# Substitutions in a minibinder against a Cotesia protein

The target was the Replication factor-A protein 1 N-terminal domain-containing protein from Cotesia.

Target sequence: MDPILSWRAMEQITEQGLKVEKPNLQFLGFKKVMCADKERYRVFLNDGITGNSFAMLAPELNHLITNNILTMYSIIQINRYGLSEAKKGDEIINVMVILDLKIQRPGREVPGEINFASE

Starting minibinder: MALSVEEIKKEINELVEKYKDKNFSFEVTEEDGIREIIIYIGKDYVKIIYRADDDYGKYMFEKLDAVLKLLADDESAIIEAQIILLTVFDGENQ

Structure prediction before any mutation:
């Protein structure tokens, strides 16, 4: 039985800054961000209604991407995350920093790298 | 070896000066032992909040410089800039 996605969690977290406990989300891809020759991964997450890419993996989780463990359409539970505020245009955006996750259902064996518009 | 607010402002001002053709500005504040650094590009911003007695030293300024360089090249890359800035805390340089 597939895990139930946490309806509205992405809006509640990234727009409202609420700490939703252990949301179940679907992974829809990543973009690699280079910082001083170090890799960080910006990830696209879907709560079943809303998806956005206002999230990143903590570096301890980079292996999930580089070893092809976290793949397209994986359903994950976020066990621990922090929030950090940025502003773009008229919007305050809270970026999830994912510190610990569990893959509830593995995705397809399809590379997840996608090109998000510069946003 | 935690830097004072004034020392941080001086370092950030030197970084911003490298991009004086861009609409960068910044704020550094400290209240109740908590520091806040905000980097503006026009009306957009990224911010970092940390304990004043934590010493991130040169790594913080290296990340701030990377943020400025990214935003100087692409002013719309706010989320990517915030991601870079947050790497100060994730033990990237342990």
């Amino acid at each position: 039985m597939d895990p139930i996605l946490s309806w509205r969690a992405m809006e509640q977290i990234t727009e409202q800054g609420l700490k939703v406990e252990k949301p179940n989300l679907q992974f829809l891809g990543f973009k690699k961000v280079m910082c001083a020759d170090k890799e960080r991964y910006r990830v696209f997450l879907n709560d079943g209604i809303t998806g956005n890419s206002f999230a990143m993996l903590a570096p301890e989780l980079n292996h999930l991407i580089t070893n092809n463990i976290l793949t397209m359409y994986s359903i994950i539970q976020i066990n621990r995350y922090g929030l950090s505020e940025a502003k773009k245009g008229d919007e305050i955006i809270n970026v999830m920093v994912i510190l610990d996750l569990k893959i509830q259902r593995p995705g397809r064996e399809v590379p997840g790298e996608i090109n998000f518009a510069s946003e | 070896m935690a830097l004072s607010v004034e020392e941080i402002k001086k370092e950030i001002n030197e970084l911003v000066e490298k991009y004086k053709d861009k609409n960068f500005s910044f704020e550094v504040t400290e209240e109740d032992g908590i520091r806040e650094i905000i980097i503006y590009i026009g009306k957009d911003y990224v911010k970092i909040i940390y304990r004043a007695d934590d010493d991130y030293g040169k790594y913080m300024f290296e990340k701030l410089d990377a943020v400025l360089k990214l935003l100087a090249d692409d002013e719309s890359a706010i989320i990517e800039a915030q991601i870079i800035l947050l790497t100060v805390f994730d033990g990237e340089n342990q």

All structures and binding outcomes described here were computed, not measured.

## 1. I49T + L86I

The substitutions lay in the binder's strand 3 and helix 3. The starting design had no reliable pose, so the old residues had no assignable contacts. Introduced into this binder, I49T + L86I was a large improvement for predicted binding. T49 made no consistent contact, while I86 packed against target M56, S84 and V97. Branched isoleucine may have suited this largely nonpolar patch, although the two effects were not separated. This variant became the parent, the design on which further substitutions were made.

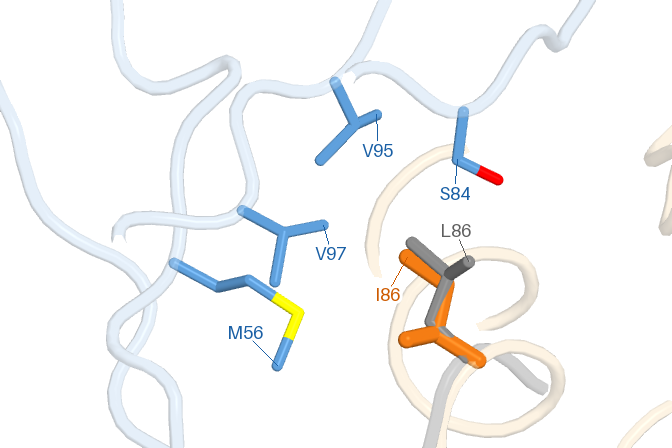
L86I beside target M56, S84, V95 and V97, with the old side chain gray, the new one orange and target residues blue. Each close-up shows one of several predicted models, with close polar atoms joined by dashes; a bond that most other predictions lack is treated as absent in the text.

## 2. V46I + I78T

Binder V46, in strand 3, grazed target E85 and A86, and I78, in helix 3, packed against target K88. The predicted result for V46I + I78T was a large loss relative to the parent. No reliable pose remained. Threonine may have offered too little nonpolar surface to the lysine's hydrocarbon stem, or the larger residue 46 may have caused crowding.

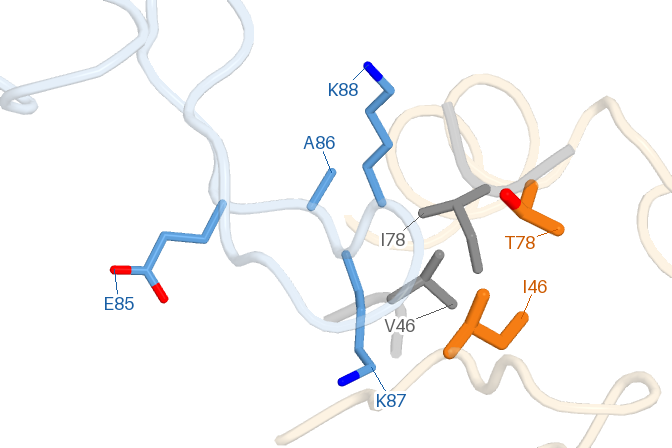
V46I and I78T beside target E85, A86, K87 and K88.

## 3. I41F + Q82N

Binder I41, in strand 2, had no consistent target contact. Q82, in helix 3, hydrogen-bonded to target S84 and the E85 backbone and packed against S84, A86 and V95. With I41F + Q82N in place, predicted binding was stronger than for the parent.

F41 also stayed off the target, while N82 kept the S84 bond and A86 packing. The pose shifted, bringing binder I34 against target L18 and K19, and binder T49 against L18, at the cost of some contacts elsewhere. The shorter amide may have allowed this reseating, but F41 could also have contributed. Both were carried forward.

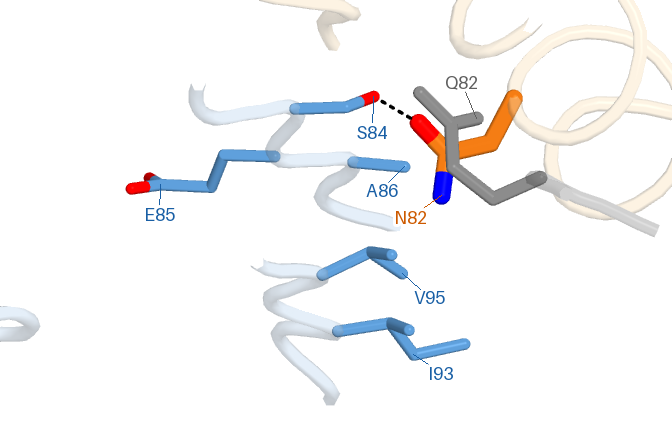
Q82N beside target S84, E85, A86, I93 and V95.

## 4. T49I + I86L

Binder T49 packed against target L18 and shared a backbone hydrogen bond with L83; binder I86 packed against target V95 and V97. Reverting both with T49I + I86L moved predicted binding downward. I49 kept its contacts and added packing on target L83, while L86 traded target V95 for M56. Binder I78 left target K88, and binder D90 lost its salt bridge to target K38, suggesting that helix 3 sat less well.

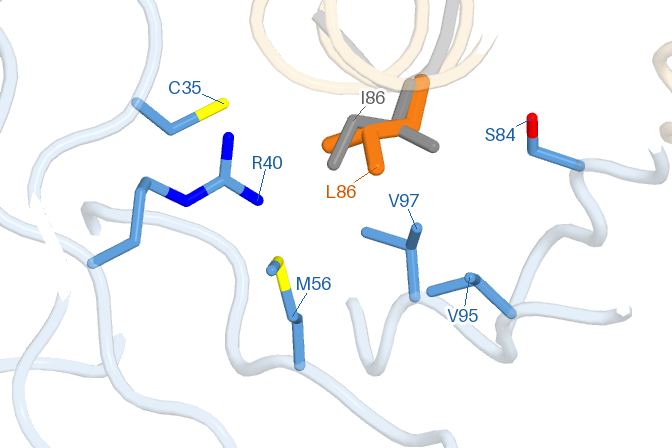
I86L beside target C35, R40, M56, S84, V95 and V97.

## 5. I48F + N93Y

Binder I48, in strand 3, and N93, in a loop, only brushed target L83 and R80, respectively. I48F + N93Y was a large setback for predicted binding. F48 made no consistent contact, and Y93 merely grazed target P59. The pose shifted, separating binder I34 from target L18 and K19, and binder D44 from target K87. The added bulk may have displaced the binder.

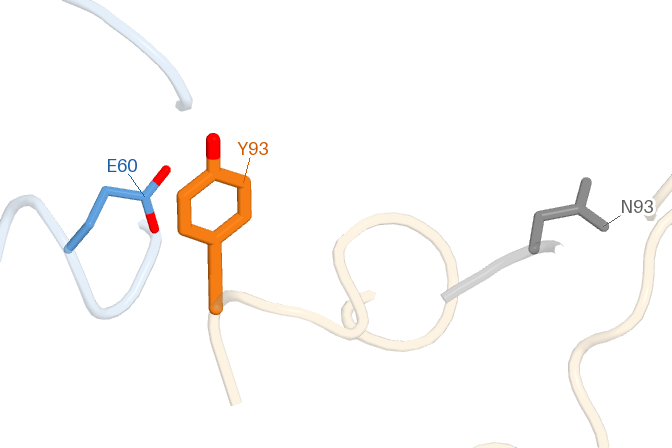
N93Y beside target E60.

## 6. D54L + N82R

Binder loop residue D54 formed a salt bridge with target R80, and N82 contacted target S84 and A86. The D54L + N82R variant showed a large predicted loss relative to the parent and could not be placed reliably. Leucine cannot form a salt bridge, and a long, positive arginine may have fitted poorly near the target's lysines.

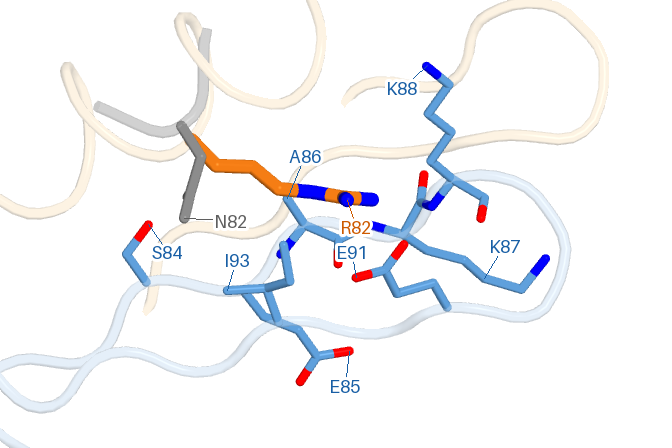
N82R beside target residues S84 to K88, E91 and I93.

## 7. R51P + L85F

Binder R51, in strand 3, lightly touched target L18, as L85, in helix 3, did target S84. With R51P + L85F in place, predicted binding was far weaker than for the parent, with no dependable pose. Such light contacts did not explain the loss. Proline, which lacks a backbone amide hydrogen, may have disrupted the strand, or phenylalanine may have disturbed helix packing.

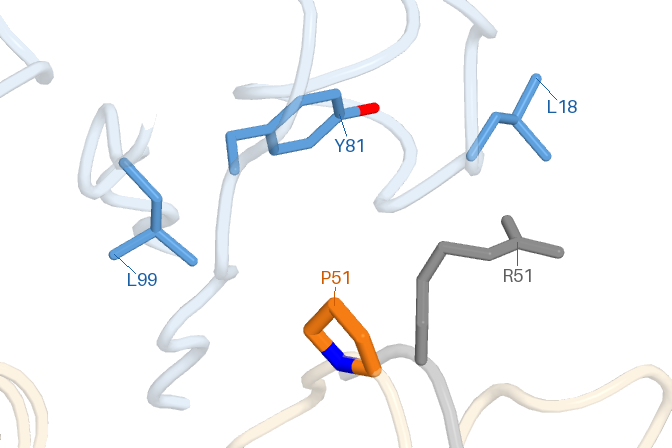
R51P beside target L18, Y81 and L99.

## 8. T49Y + I86M + F89S

Binder T49 contacted target L18 and L83, and I86 contacted target V95 and V97. Binder F89, in helix 3, lay against target G82, L83, V97 and L99. Together, T49Y + I86M + F89S sent predicted binding sharply downward, leaving no reliable pose. Serine could hardly cover the ring's hydrophobic patch, although the other two substitutions may have shared responsibility.

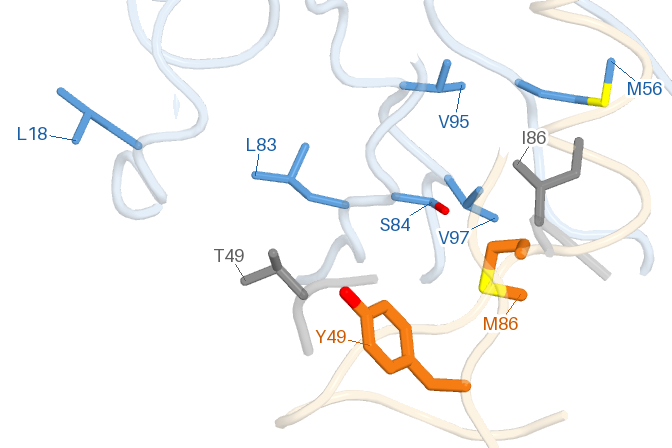
T49Y and I86M beside target L18, M56, L83, S84, V95 and V97.

## 9. D44E + L85V

Binder D44, in strand 3, packed against target K87 and K88 and hydrogen-bonded to the G89 backbone; binder L85 grazed target S84. D44E + L85V was a major setback for predicted binding, and no pose was dependable. Glutamate preserved the charge, so its extra length may have mattered, as may valine's poor helix propensity.

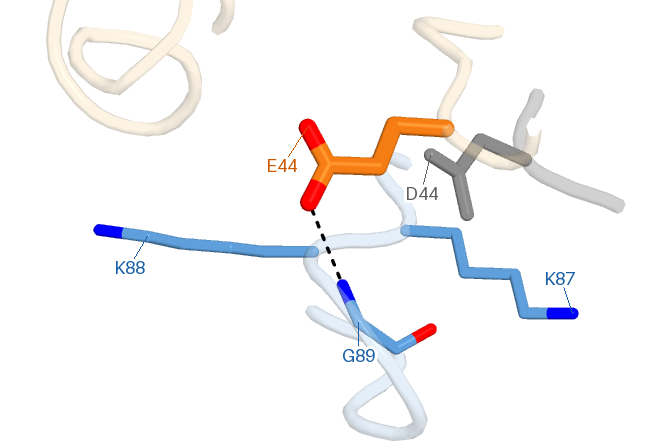
D44E beside target K87, K88 and G89.

## 10. D44N + F89I

Binder D44 contacted target K87 to G89, and F89 covered the hydrophobic patch around target V97. For D44N + F89I, the prediction was a large loss relative to the parent. In a shifted pose, N44 kept only the bond to target G89, I89 made no consistent contact, and binder I34 and T49 left target L18. Losing the charge, the broad ring or both probably loosened the interface.

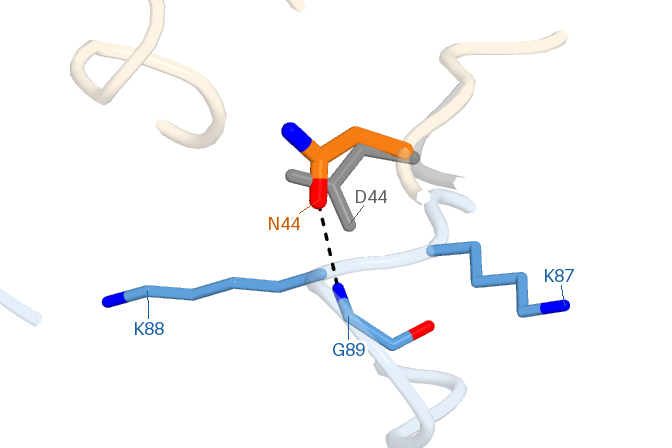
D44N beside target K87, K88 and G89.

## 11. I78S + I83P

In binder helix 3, I78 packed against target K88 and I83 brushed target C35. With I78S + I83P in place, predicted binding was far weaker than for the parent. No reliable pose emerged. Proline probably distorted the helix, and serine, like threonine earlier, offered the lysine little nonpolar surface.

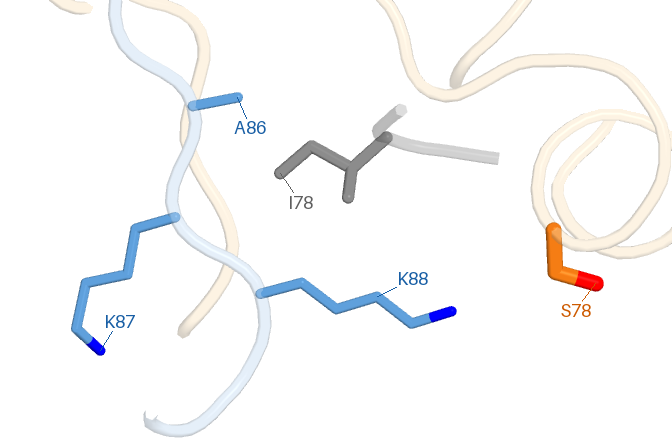
I78S beside target A86, K87 and K88.

## 12. I37V + I79F + I83Q

Binder I37, in strand 2, had no consistent target contact. In helix 3, I79 packed against target I93 and I83 grazed target C35. The combination I37V + I79F + I83Q moved predicted binding upward.

F79 reached target A86, K88 and E91 as well as I93, Q83 packed against target C35, and V37 stayed off the target. Binder Y45 regained target A86, and binder I86 traded target V97 for S84. The ring's wider coverage was a plausible cause, although it was not isolated. This variant became the parent.

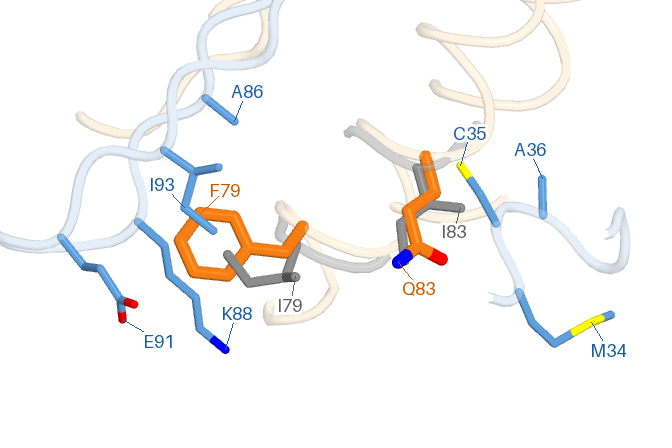
I79F and I83Q beside target M34, C35, A36, A86, K88, E91 and I93.

## 13. T49I + Q83K

Binder T49 contacted target L18 and the L83 backbone, and Q83 packed against target C35. T49I + Q83K was a neutral change for predicted binding and was not retained. Those contacts persisted and I49 added packing on target L83, while binder I86 lost target S84. Position 49 apparently accepted either branched residue, hinting that position 86 mattered more in variants 1 and 4.

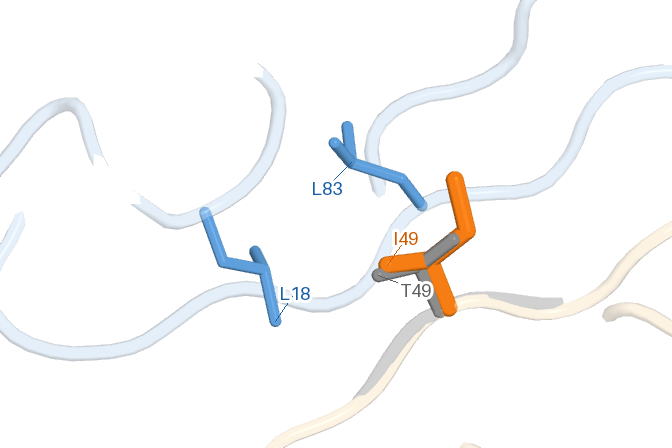
T49I beside target L18 and L83.

## 14. I34A + I86V

Binder I34, in strand 2, packed against target L18 and K19, and I86 against target S84 and V95. I34A + I86V gave a large predicted loss relative to the parent. A34 made no consistent contact, and V86 lay against target G82, L83, S84 and V97 in a shifted pose. Binder T49 lost its backbone bond to target L83, and binder D54 its bridge to target R80. The smaller side chains may have failed to hold the binder in register.

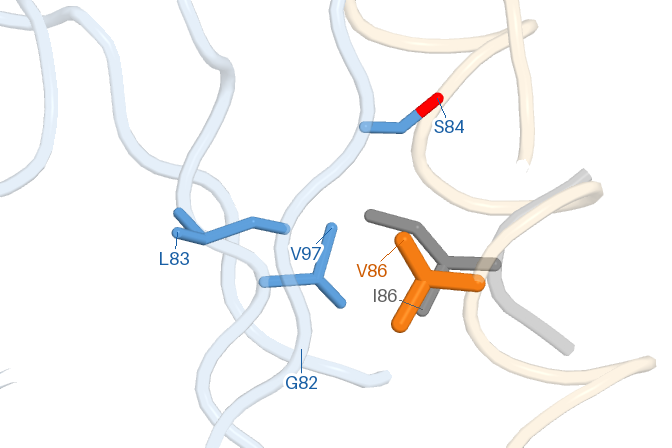
I86V beside target G82, L83, S84 and V97.

## 15. Y45K + R51N

In binder strand 3, Y45 packed against target E85, A86 and K87, hydrogen-bonding to E85 and, through the backbone, to K87. Binder R51 now bonded to the target L18 backbone and formed a salt bridge with E21. With Y45K + R51N in place, predicted binding was weaker than for the parent.

K45 kept the K87 contacts and formed a salt bridge with target E85, while N51 bonded to target K19. These new interactions apparently did not make up for the lost aromatic packing and E21 bridge.

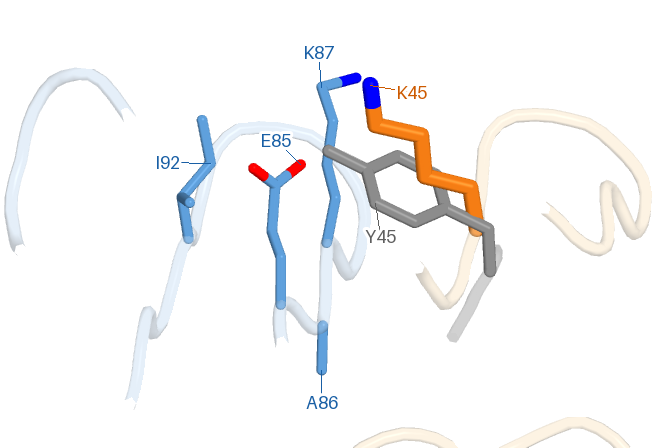
Y45K beside target E85, A86, K87 and I92.

## 16. E31D + Y56L

Binder E31, in strand 1, brushed target K19, and loop residue Y56 brushed target L99. E31D + Y56L left predicted binding about level with the parent and was not retained. Neither new residue made a consistent contact, suggesting that these peripheral touches contributed little.

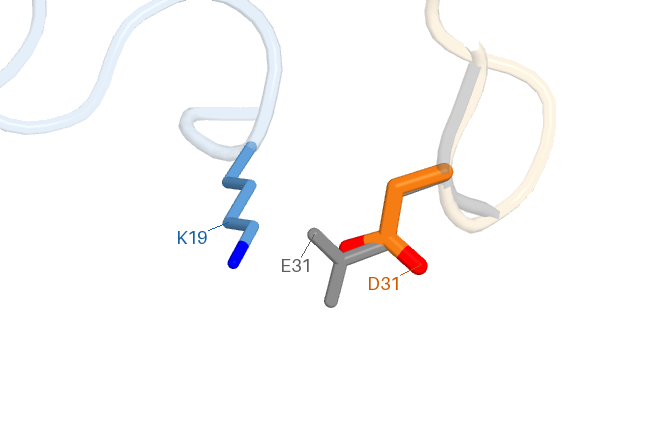
E31D beside target K19.

## 17. D44Q + Y45M + I78D

Binder D44 and Y45 together contacted target E85 to G89, and I78 packed against target K88. D44Q + Y45M + I78D was a large setback for predicted binding, leaving no reliable pose. Altering three contacts with one target segment probably removed too much packing, and a negative charge near K88 did not compensate.

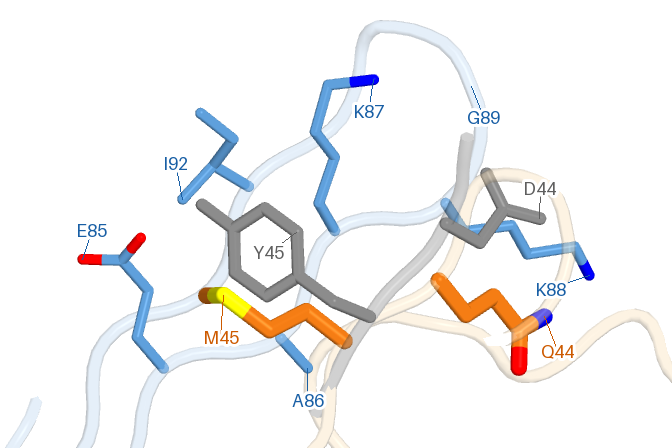
D44Q and Y45M beside target residues E85 to G89 and I92.

## What the predictions favored

Variant 12 was the best design, with a confidently modelled interface and far stronger predicted binding than the start. It carried I37V, I41F, I49T, I79F, Q82N, I83Q and L86I.

Final minibinder: MALSVEEIKKEINELVEKYKDKNFSFEVTEEDGIREVIIYFGKDYVKITYRADDDYGKYMFEKLDAVLKLLADDESAIFEANQILITVFDGENQ

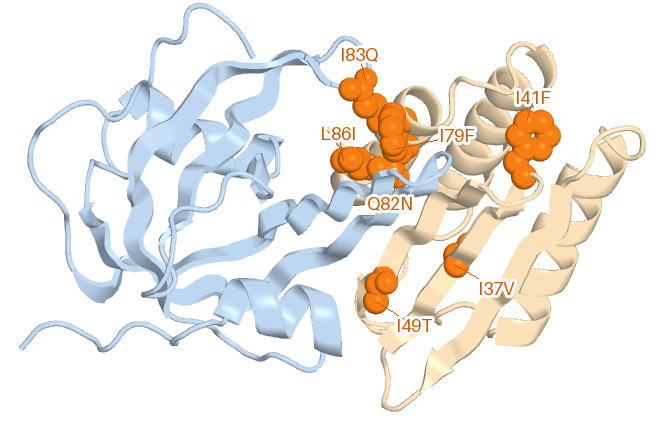
The final complex, with the target pale blue, the binder pale orange and side chains that differ from the start as orange spheres.

The predictions favored a binder strand paired with the target's, through backbone bonds from binder Y45, K47 and T49 to target K87, E85 and L83. Along that strand, they favored a short acid at 44, an aromatic ring at 45 and threonine or isoleucine at 49, with nearby I34 covering target L18.

On binder helix 3, they favored nonpolar I78 against target K88, phenylalanines at 79 and 89, a short amide at 82 bonding to target S84, and isoleucine at 86 against target V95. Complementary charges completed the modelled interface: binder K47 with target E85, R51 with target E21, D54 with target R80, and D90 with target K38 and R40.

Because substitutions were always combined, individual preferences remained inferences. The predictions argued against proline in the binding strand or helix, replacing D44, polar residues at 78, arginine at 82, and smaller side chains at 34, 86 or 89.